# Fitting a minibinder to a carbohydrate-binding protein

A phenylalanine on a beta strand offers its aromatic ring at the binding site of our target, a carbohydrate-binding domain-containing protein from Eubacteriales.

Target sequence: MYVPITKYPWGGSFCPEAFAEAKLTGSGLKFRLWCCEKHPRVTMTKPNSLVCLDSCLEVFLNPYPDFTRDYLNFEMNAAGTLLLQKGPDRAHRSFVNLAVPHYPQVRAWQLPDVWGVEMEVPFAFLQQIYGPAAPALPQNPVGNFYQCSGPPQEHYACWSSPHSPHPDFHRPDAFREIPFSR

Starting 92-residue minibinder: MDEKIKSSLKEQFGDPEFYEQAVEFVDENKDEYESEEQIEIVKDFIYELFKALAENVEIDYYDFRDEYVEENGLDDEDKKQLEKIIIKLKLL

Computed backbone of the complex, before any changes:
């Protein structure tokens, strides 16, 4: 089962469709996202680069919403470059140390009319970065999915629509329970 | 960019290359701008914004833009381009 990243609350003339699929596995949370955009922009190849300047598919995830406000933002381009931060809001975020065991790996693919990414977030990784006081497994994870790109056909798409006057993806008030399948 | 500012940005954002990546983004999209003068305005705005963020991560980006526009006597087309950059940088 997949959900649409097709809401354009800030409008625009170029509104490609994108989708997200979330799966609960024996070892983690698996995400698969894709966007029906031809010729995605790809310039960032270094981990934790400003990937949102490229054509970008994004997962915002709080795996323990009853335990913490700290959410993860995974931002990924068509080269499989990943930016990954953790924190309670835009202003107070830290990069997740690349040396953390079980750091998520991203696979990317491109076809003529669609590009996509696949990423697994291991339970062991979540245990490392949220610490021993956190639940052993994710508990009713909440988040959002986004898609964006830069010029000449700038667009900002959401699964759950924030109520901000300008494009803004760091909106935990718009987070919804992520529908994981088995 | 001032080395003190670079060091503060690295501490707050991890890799100091974010400023350089934003400037490169502007240079790679020159056709989106009306003139070389506008390109230089946008680059100067990015520099001043990162400098301000190095001192206070909680600044209001749009209030900062409005003050920059007033101080530099910028027109509506310049203001629109600064808004586009703000939107991108806020998605970080």
């Amino acid at each position: 089962m997949y959900v649409p990243i097709t809401k354009y609350p800030w409008g625009g003339s170029f509104c490609p469709e994108a989708f997200a699929e979330a799966k609960l596995t024996g070892s983690g949370l698996k995400f698969r996202l894709w966007c029906c955009e031809k010729h995605p922009r790809v310039t960032m190849t270094k981990p934790n680069s400003l990937v949102c300047l490229d054509s970008c598919l994004e997962v915002f995830l709080n795996p323990y919403p009853d335990f913490t406000r700290d959410y993860l933002n995974f931002e990924m381009n068509a080269a499989g470059t990943l930016l990954l931060q953790k924190g309670p809001d835009r202003a107070h975020r830290s990069f997740v140390n690349l040396a953390v065991p079980h750091y998520p790996q991203v696979r990317a693919w491109q076809l003529p009319d669609v590009w996509g990414v696949e990423m697994e977030v291991p339970f062991a990784f979540l245990q490392q970065i949220y610490g021993p006081a956190a639940p052993a497994l994710p508990q009713n994870p909440v988040g959002n999915f986004y898609q964006c790109s830069g010029p000449p056909q700038e667009h900002y798409a959401c699964w759950s629509s924030p109520h901000s006057p300008h494009p803004d993806f760091h909106r935990p008030d718009a987070f919804r329970e992520i529908p994981f399948s088995r | 960019m001032d080395e003190k500012i670079k060091s503060s940005l690295k501490e707050q954002f991890g890799d100091p290359e974010f400023y350089e990546q934003a400037v490169e983004f502007v240079d790679e999209n020159k056709d989106e701008y009306e003139s070389e003068e506008q390109i230089e305005i946008v680059k100067d705005f990015i520099y001043e914004l990162f400098k301000a963020l190095a001192e206070n991560v909680e600044i209001d980006y749009y209030d900062f833009r409005d003050e920059y526009v007033e101080e530099n006597g910028l027109d509506d087309e310049d203001k629109k381009q600064l808004e586009k950059i703000i939107i991108k940088l806020k998605l970080l």

All structures and outcomes here come from comparing computer-predicted interfaces, not from measurements. Each round makes replacements in the parent, the best binder so far. Initially, binder helix 2 lies against target L50, L53 and F95, while helix 5 meets target C52, R90 and Y156.

## Q to F at position 12

What does a phenylalanine do in helix 1? It is predicted to improve binding. Q12 only grazes target R93, whereas F12 rests against target F95, plausibly a better match of nonpolar surfaces. The replacement is carried forward.

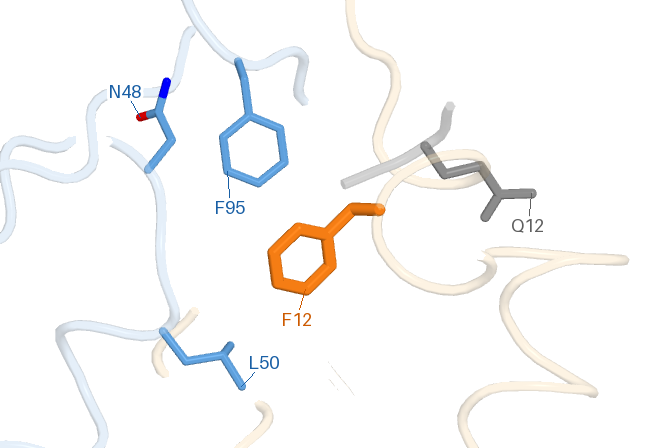
Q to F at position 12, with the old binder overlaid on the new pose: old side chain gray, new orange, and target N48, L50 and F95 blue. These views use one predicted model apiece and draw its polar contacts as dashes; the text follows the consensus of the predictions, so the two can differ.

## K to S at position 4, K to F at position 88

What if these N-terminal and helix 5 lysines change together? The result is a large predicted loss. S4 lacks K4's hydrogen bond to target Q128. F88 still touches target L53, but gives up Y156 and a hydrogen bond to the C52 backbone, which its ring cannot donate. Either replacement could be responsible.

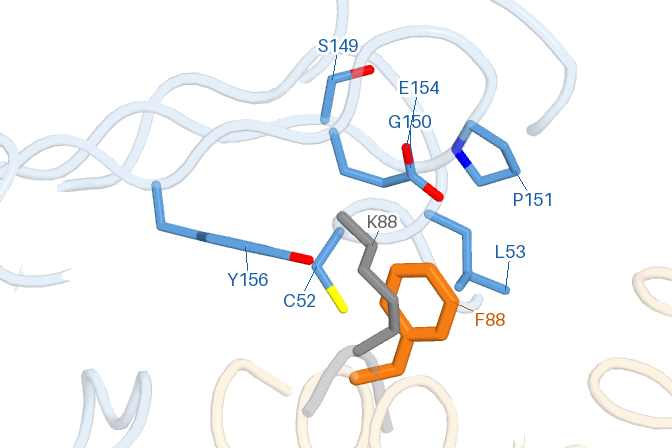
K to F at position 88, near target C52, L53 and Y156.

## I to Y at position 5, L to M at position 9

How do tyrosine in the N-terminal loop and methionine in helix 1 fare? The pair is predicted to bind better. Position 5 leaves target S94 to lie against A99, V100 and P101, with its backbone hydrogen-bonded to N97. Position 9 moves from target A91 to R93 and F95. Broader nonpolar contact may explain the joint gain, and both replacements stay.

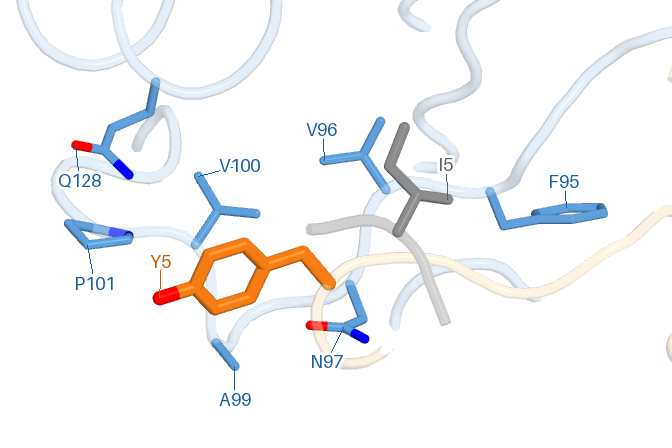
I to Y at position 5, near target N97, A99, V100 and P101.

## M to H at position 1, Q to L at position 21

What about an N-terminal histidine with leucine in helix 2? This is expected to be a weaker binder. H1 loses methionine's contact with target V96 and I129. L21 keeps target M44 but leaves S49, and cannot reproduce glutamine's hydrogen bond to the L50 backbone.

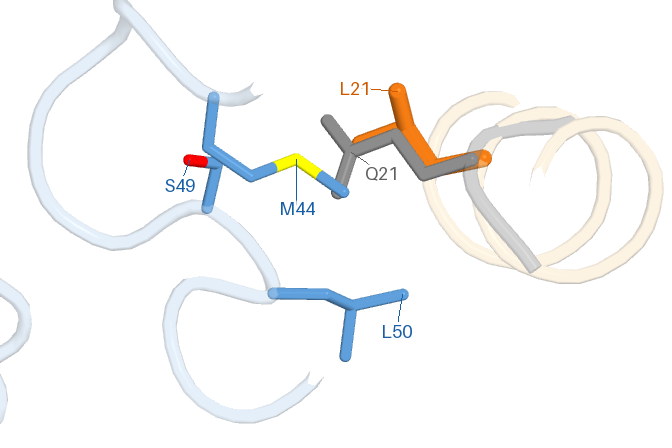
Q to L at position 21, beside target M44, S49 and L50.

## V to L at position 57, K to I at position 90

How does a loop leucine combine with isoleucine in helix 5? The design is predicted to bind far worse. In the parent, V57 touches target A91 and K90 meets target R90. The variant cannot be placed reliably, so its contacts offer no explanation.

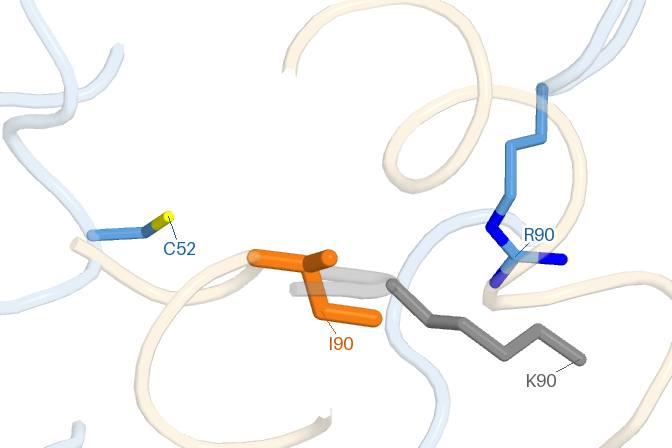
K to I at position 90, overlaid on the parent's pose near target C52 and R90.

## L to F at positions 91 and 92

What happens with aromatic rings at the C-terminus? They are predicted to impair binding. F91 retains target C52, Y156 and F169 and adds P167 and D168. F92 keeps target L50, trades F95 for C52 and loses the backbone hydrogen bond to H170. The extra bulk may shift the tail.

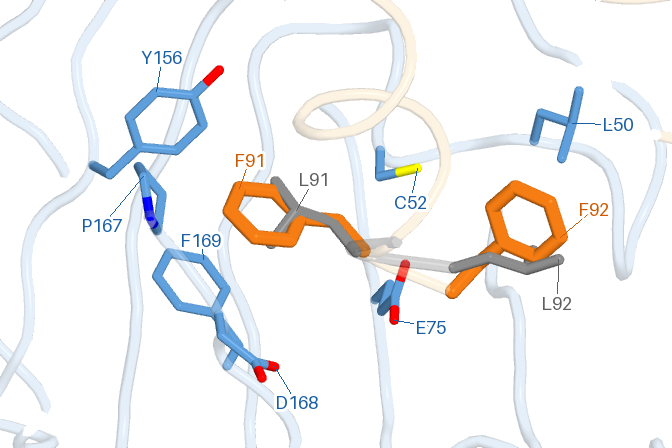
L to F at positions 91 and 92, among target L50, C52, Y156 and F169.

## A to F at position 22, K to I at position 90

What if isoleucine at 90 accompanies a phenylalanine in helix 2? That gives a predicted loss. F22 contacts target L50 and L53, which alanine hardly reaches, while I90 keeps target R90 and adds D168. Elsewhere, binder K4 and Y5 lose hydrogen bonds to target N97, perhaps reflecting a shifted fit.

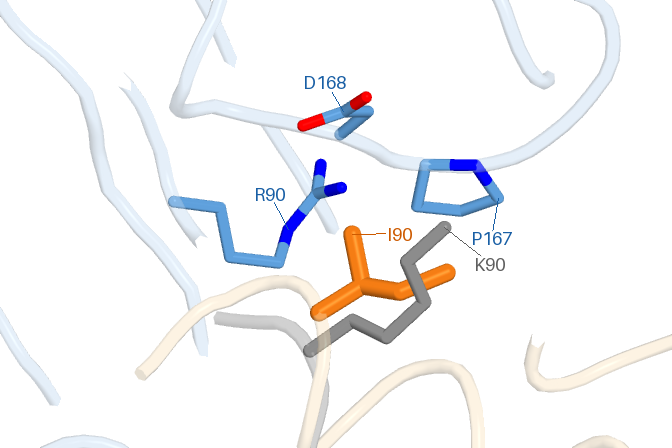
K to I at position 90, near target R90, P167 and D168.

## F to E at position 25, K to F at position 90

How does an acid in helix 2 pair with a ring in helix 5? A much weaker binder is expected. E25 keeps target L53 but loses phenylalanine's contacts with R41 and P151. F90 only skims target R90, without the parent's backbone hydrogen bond.

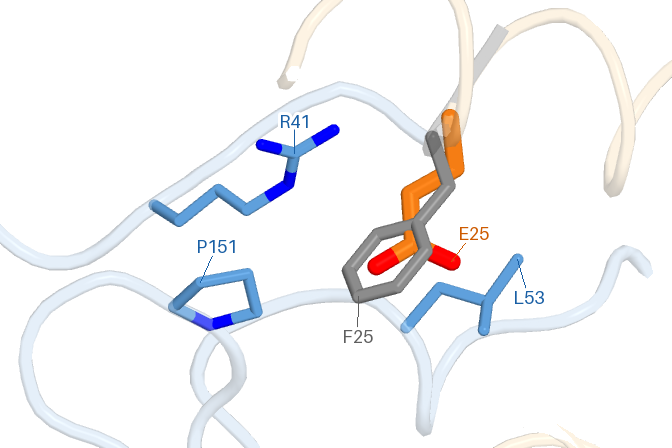
F to E at position 25, facing target R41, L53 and P151.

## F to Q at position 12, A to Y at position 22

What follows from restoring glutamine in helix 1 and adding tyrosine to helix 2? A large predicted loss. Q12 touches target F95 but lacks the contact F12 now makes with L50. Y22 reaches that leucine, which alanine only brushes, apparently without compensating.

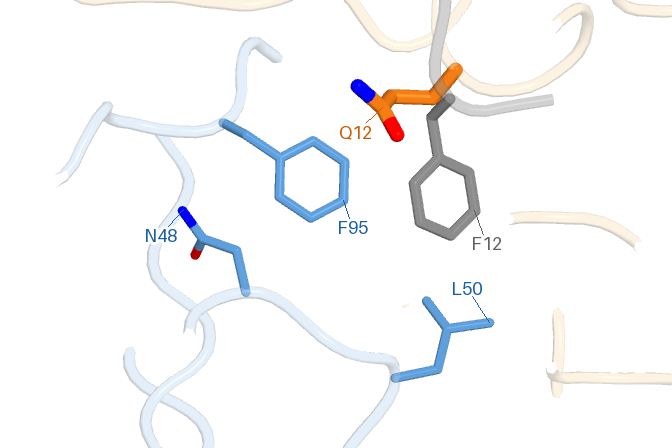
F to Q at position 12, near target N48, L50 and F95.

## V to I at position 57, L to K at position 91

What do a loop isoleucine and a helix 5 lysine do together? The design is predicted to bind worse. I57 touches target A91 as valine does. K91 forms salt bridges with the target's E58 and E75 but abandons Y156 and F169. Those bridges may not repay the lost packing and the cost of taking a charge out of water.

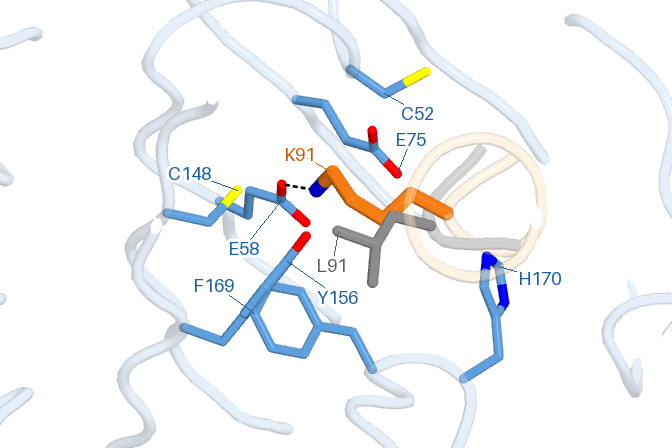
L to K at position 91, among target E58, E75, Y156 and F169.

## F to V at position 25, K to E at position 90

How does a smaller helix 2 residue fare alongside an acid facing target R90? The pair is predicted to impair binding greatly. V25 keeps phenylalanine's partners, though it probably covers them less fully. E90 forms no salt bridge with target R90 and sits near D168, exchanging one like-charge neighbor for another.

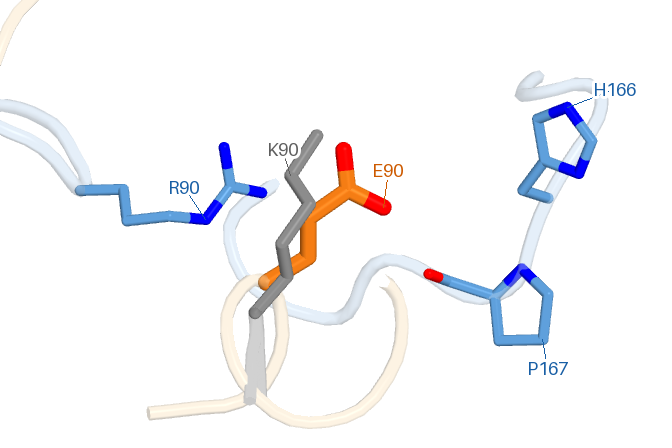
K to E at position 90, near target R90, H166 and P167.

## E to K at position 28, E to W at position 32

What if these glutamates in helix 2 and the following loop are replaced? The predicted loss is large. K28 gives up the salt bridge to target R41 and brings a positive charge that could repel it. W32 keeps target P151 and adds P152, but its own effect cannot be separated.

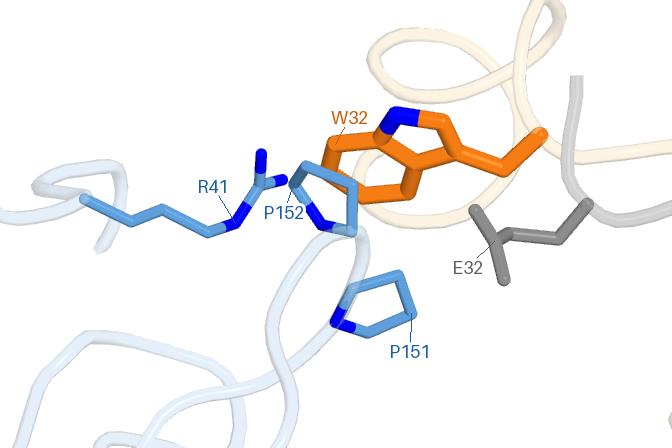
E to W at position 32, beside target R41, P151 and P152.

## F to D at position 18

What does an aspartate do in helix 2? It is expected to make a far weaker binder. F18 now only brushes target N48, S49 and L50, and the variant has no dependable pose, so contacts explain little. Aspartate is a poor helix former and might unsettle the binder itself.

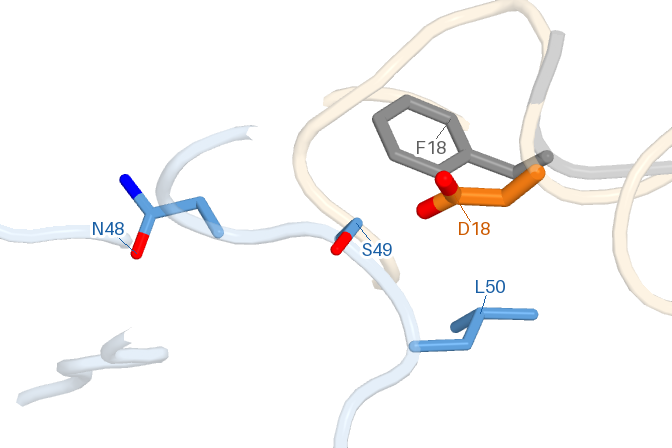
F to D at position 18, with target N48, S49 and L50.

## V to I at position 57

How does this loop replacement behave alone? Predicted binding is essentially unchanged, and the parent stays. Both side chains rest on target A91, which points to K91 as the likely cause of the earlier paired loss.

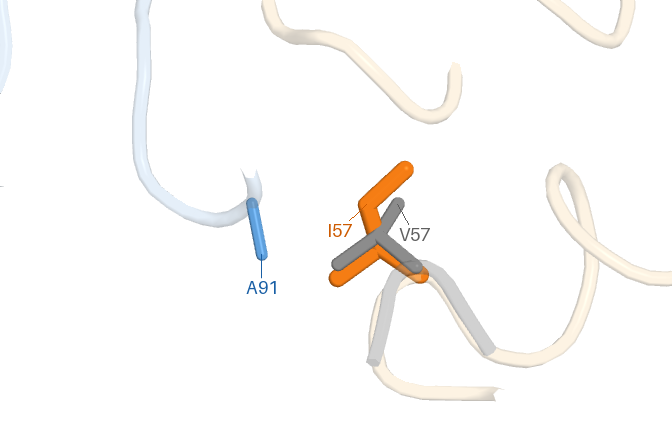
V to I at position 57, beside target A91.

## K to I at position 90

And this helix 5 replacement by itself? It is predicted to bind about as well as the parent, which is retained. I90 removes the like-charge pairing with target R90 but loses the backbone hydrogen bond, while binder Y61 and L91 pick up contact with that arginine. The earlier losses involving I90 therefore probably depend on L57 and F22, alone or in combination with it.

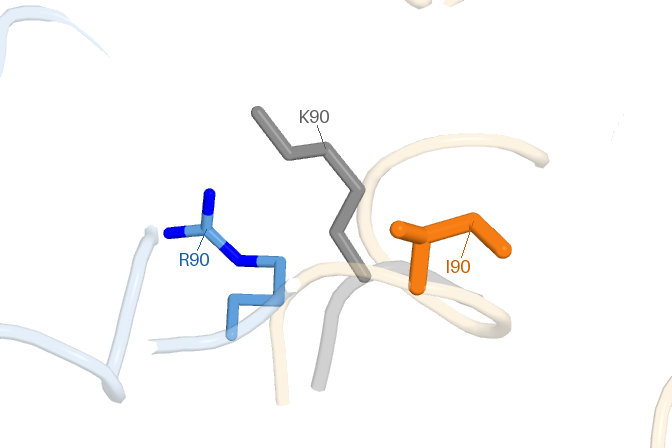
K to I at position 90, beside target R90.

## F to Y at positions 18 and 25

What comes of adding hydroxyls to these helix 2 rings? A predicted gain, and both replacements are kept. Y18 settles against target S49, which F18 only grazes, while Y25 keeps target L53 but leaves R41 and P151. Binder Q21 gains a hydrogen bond to target S49. A better polar fit there may contribute, though neither tyrosine is tested alone.

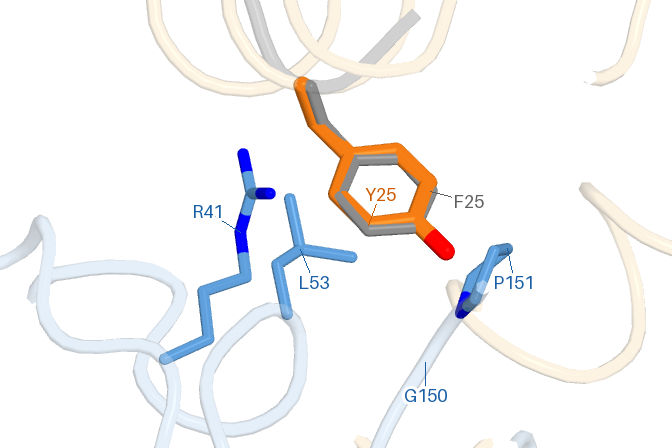
F to Y at position 25, near target R41, L53 and P151.

## What this target wants

The best design overall is predicted to bind far better than the start. It carries I to Y at position 5, L to M at position 9, Q to F at position 12, and F to Y at positions 18 and 25.

Final sequence: MDEKYKSSMKEFFGDPEYYEQAVEYVDENKDEYESEEQIEIVKDFIYELFKALAENVEIDYYDFRDEYVEENGLDDEDKKQLEKIIIKLKLL

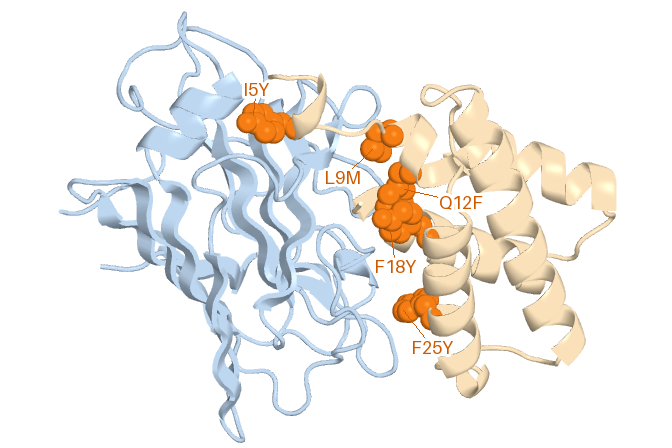
The final complex, with the target pale blue, the binder pale orange and side chains that differ from the start as orange spheres.

The predictions favor an N-terminal segment whose backbone hydrogen-bonds to target F95 and N97, with large, mostly nonpolar side chains at binder positions 5, 9 and 12 covering the nearby surface. In helix 2 they favor tyrosines at 18 and 25, a hydrogen-bond donor at 21, a small residue at 22 and an acid at 28 facing target R41. At the C-terminal end they favor lysine at 88, bonded to the target's C52 backbone, and leucines at 91 and 92. Many of these preferences are inferred from paired replacements.

Isoleucine is tolerated at binder position 57 or 90 without predicted benefit. The predictions disfavor aspartate at 18, and designs with rings at 22, no ring at 25, a positive charge at 28 or 91, or phenylalanines in place of the terminal leucines.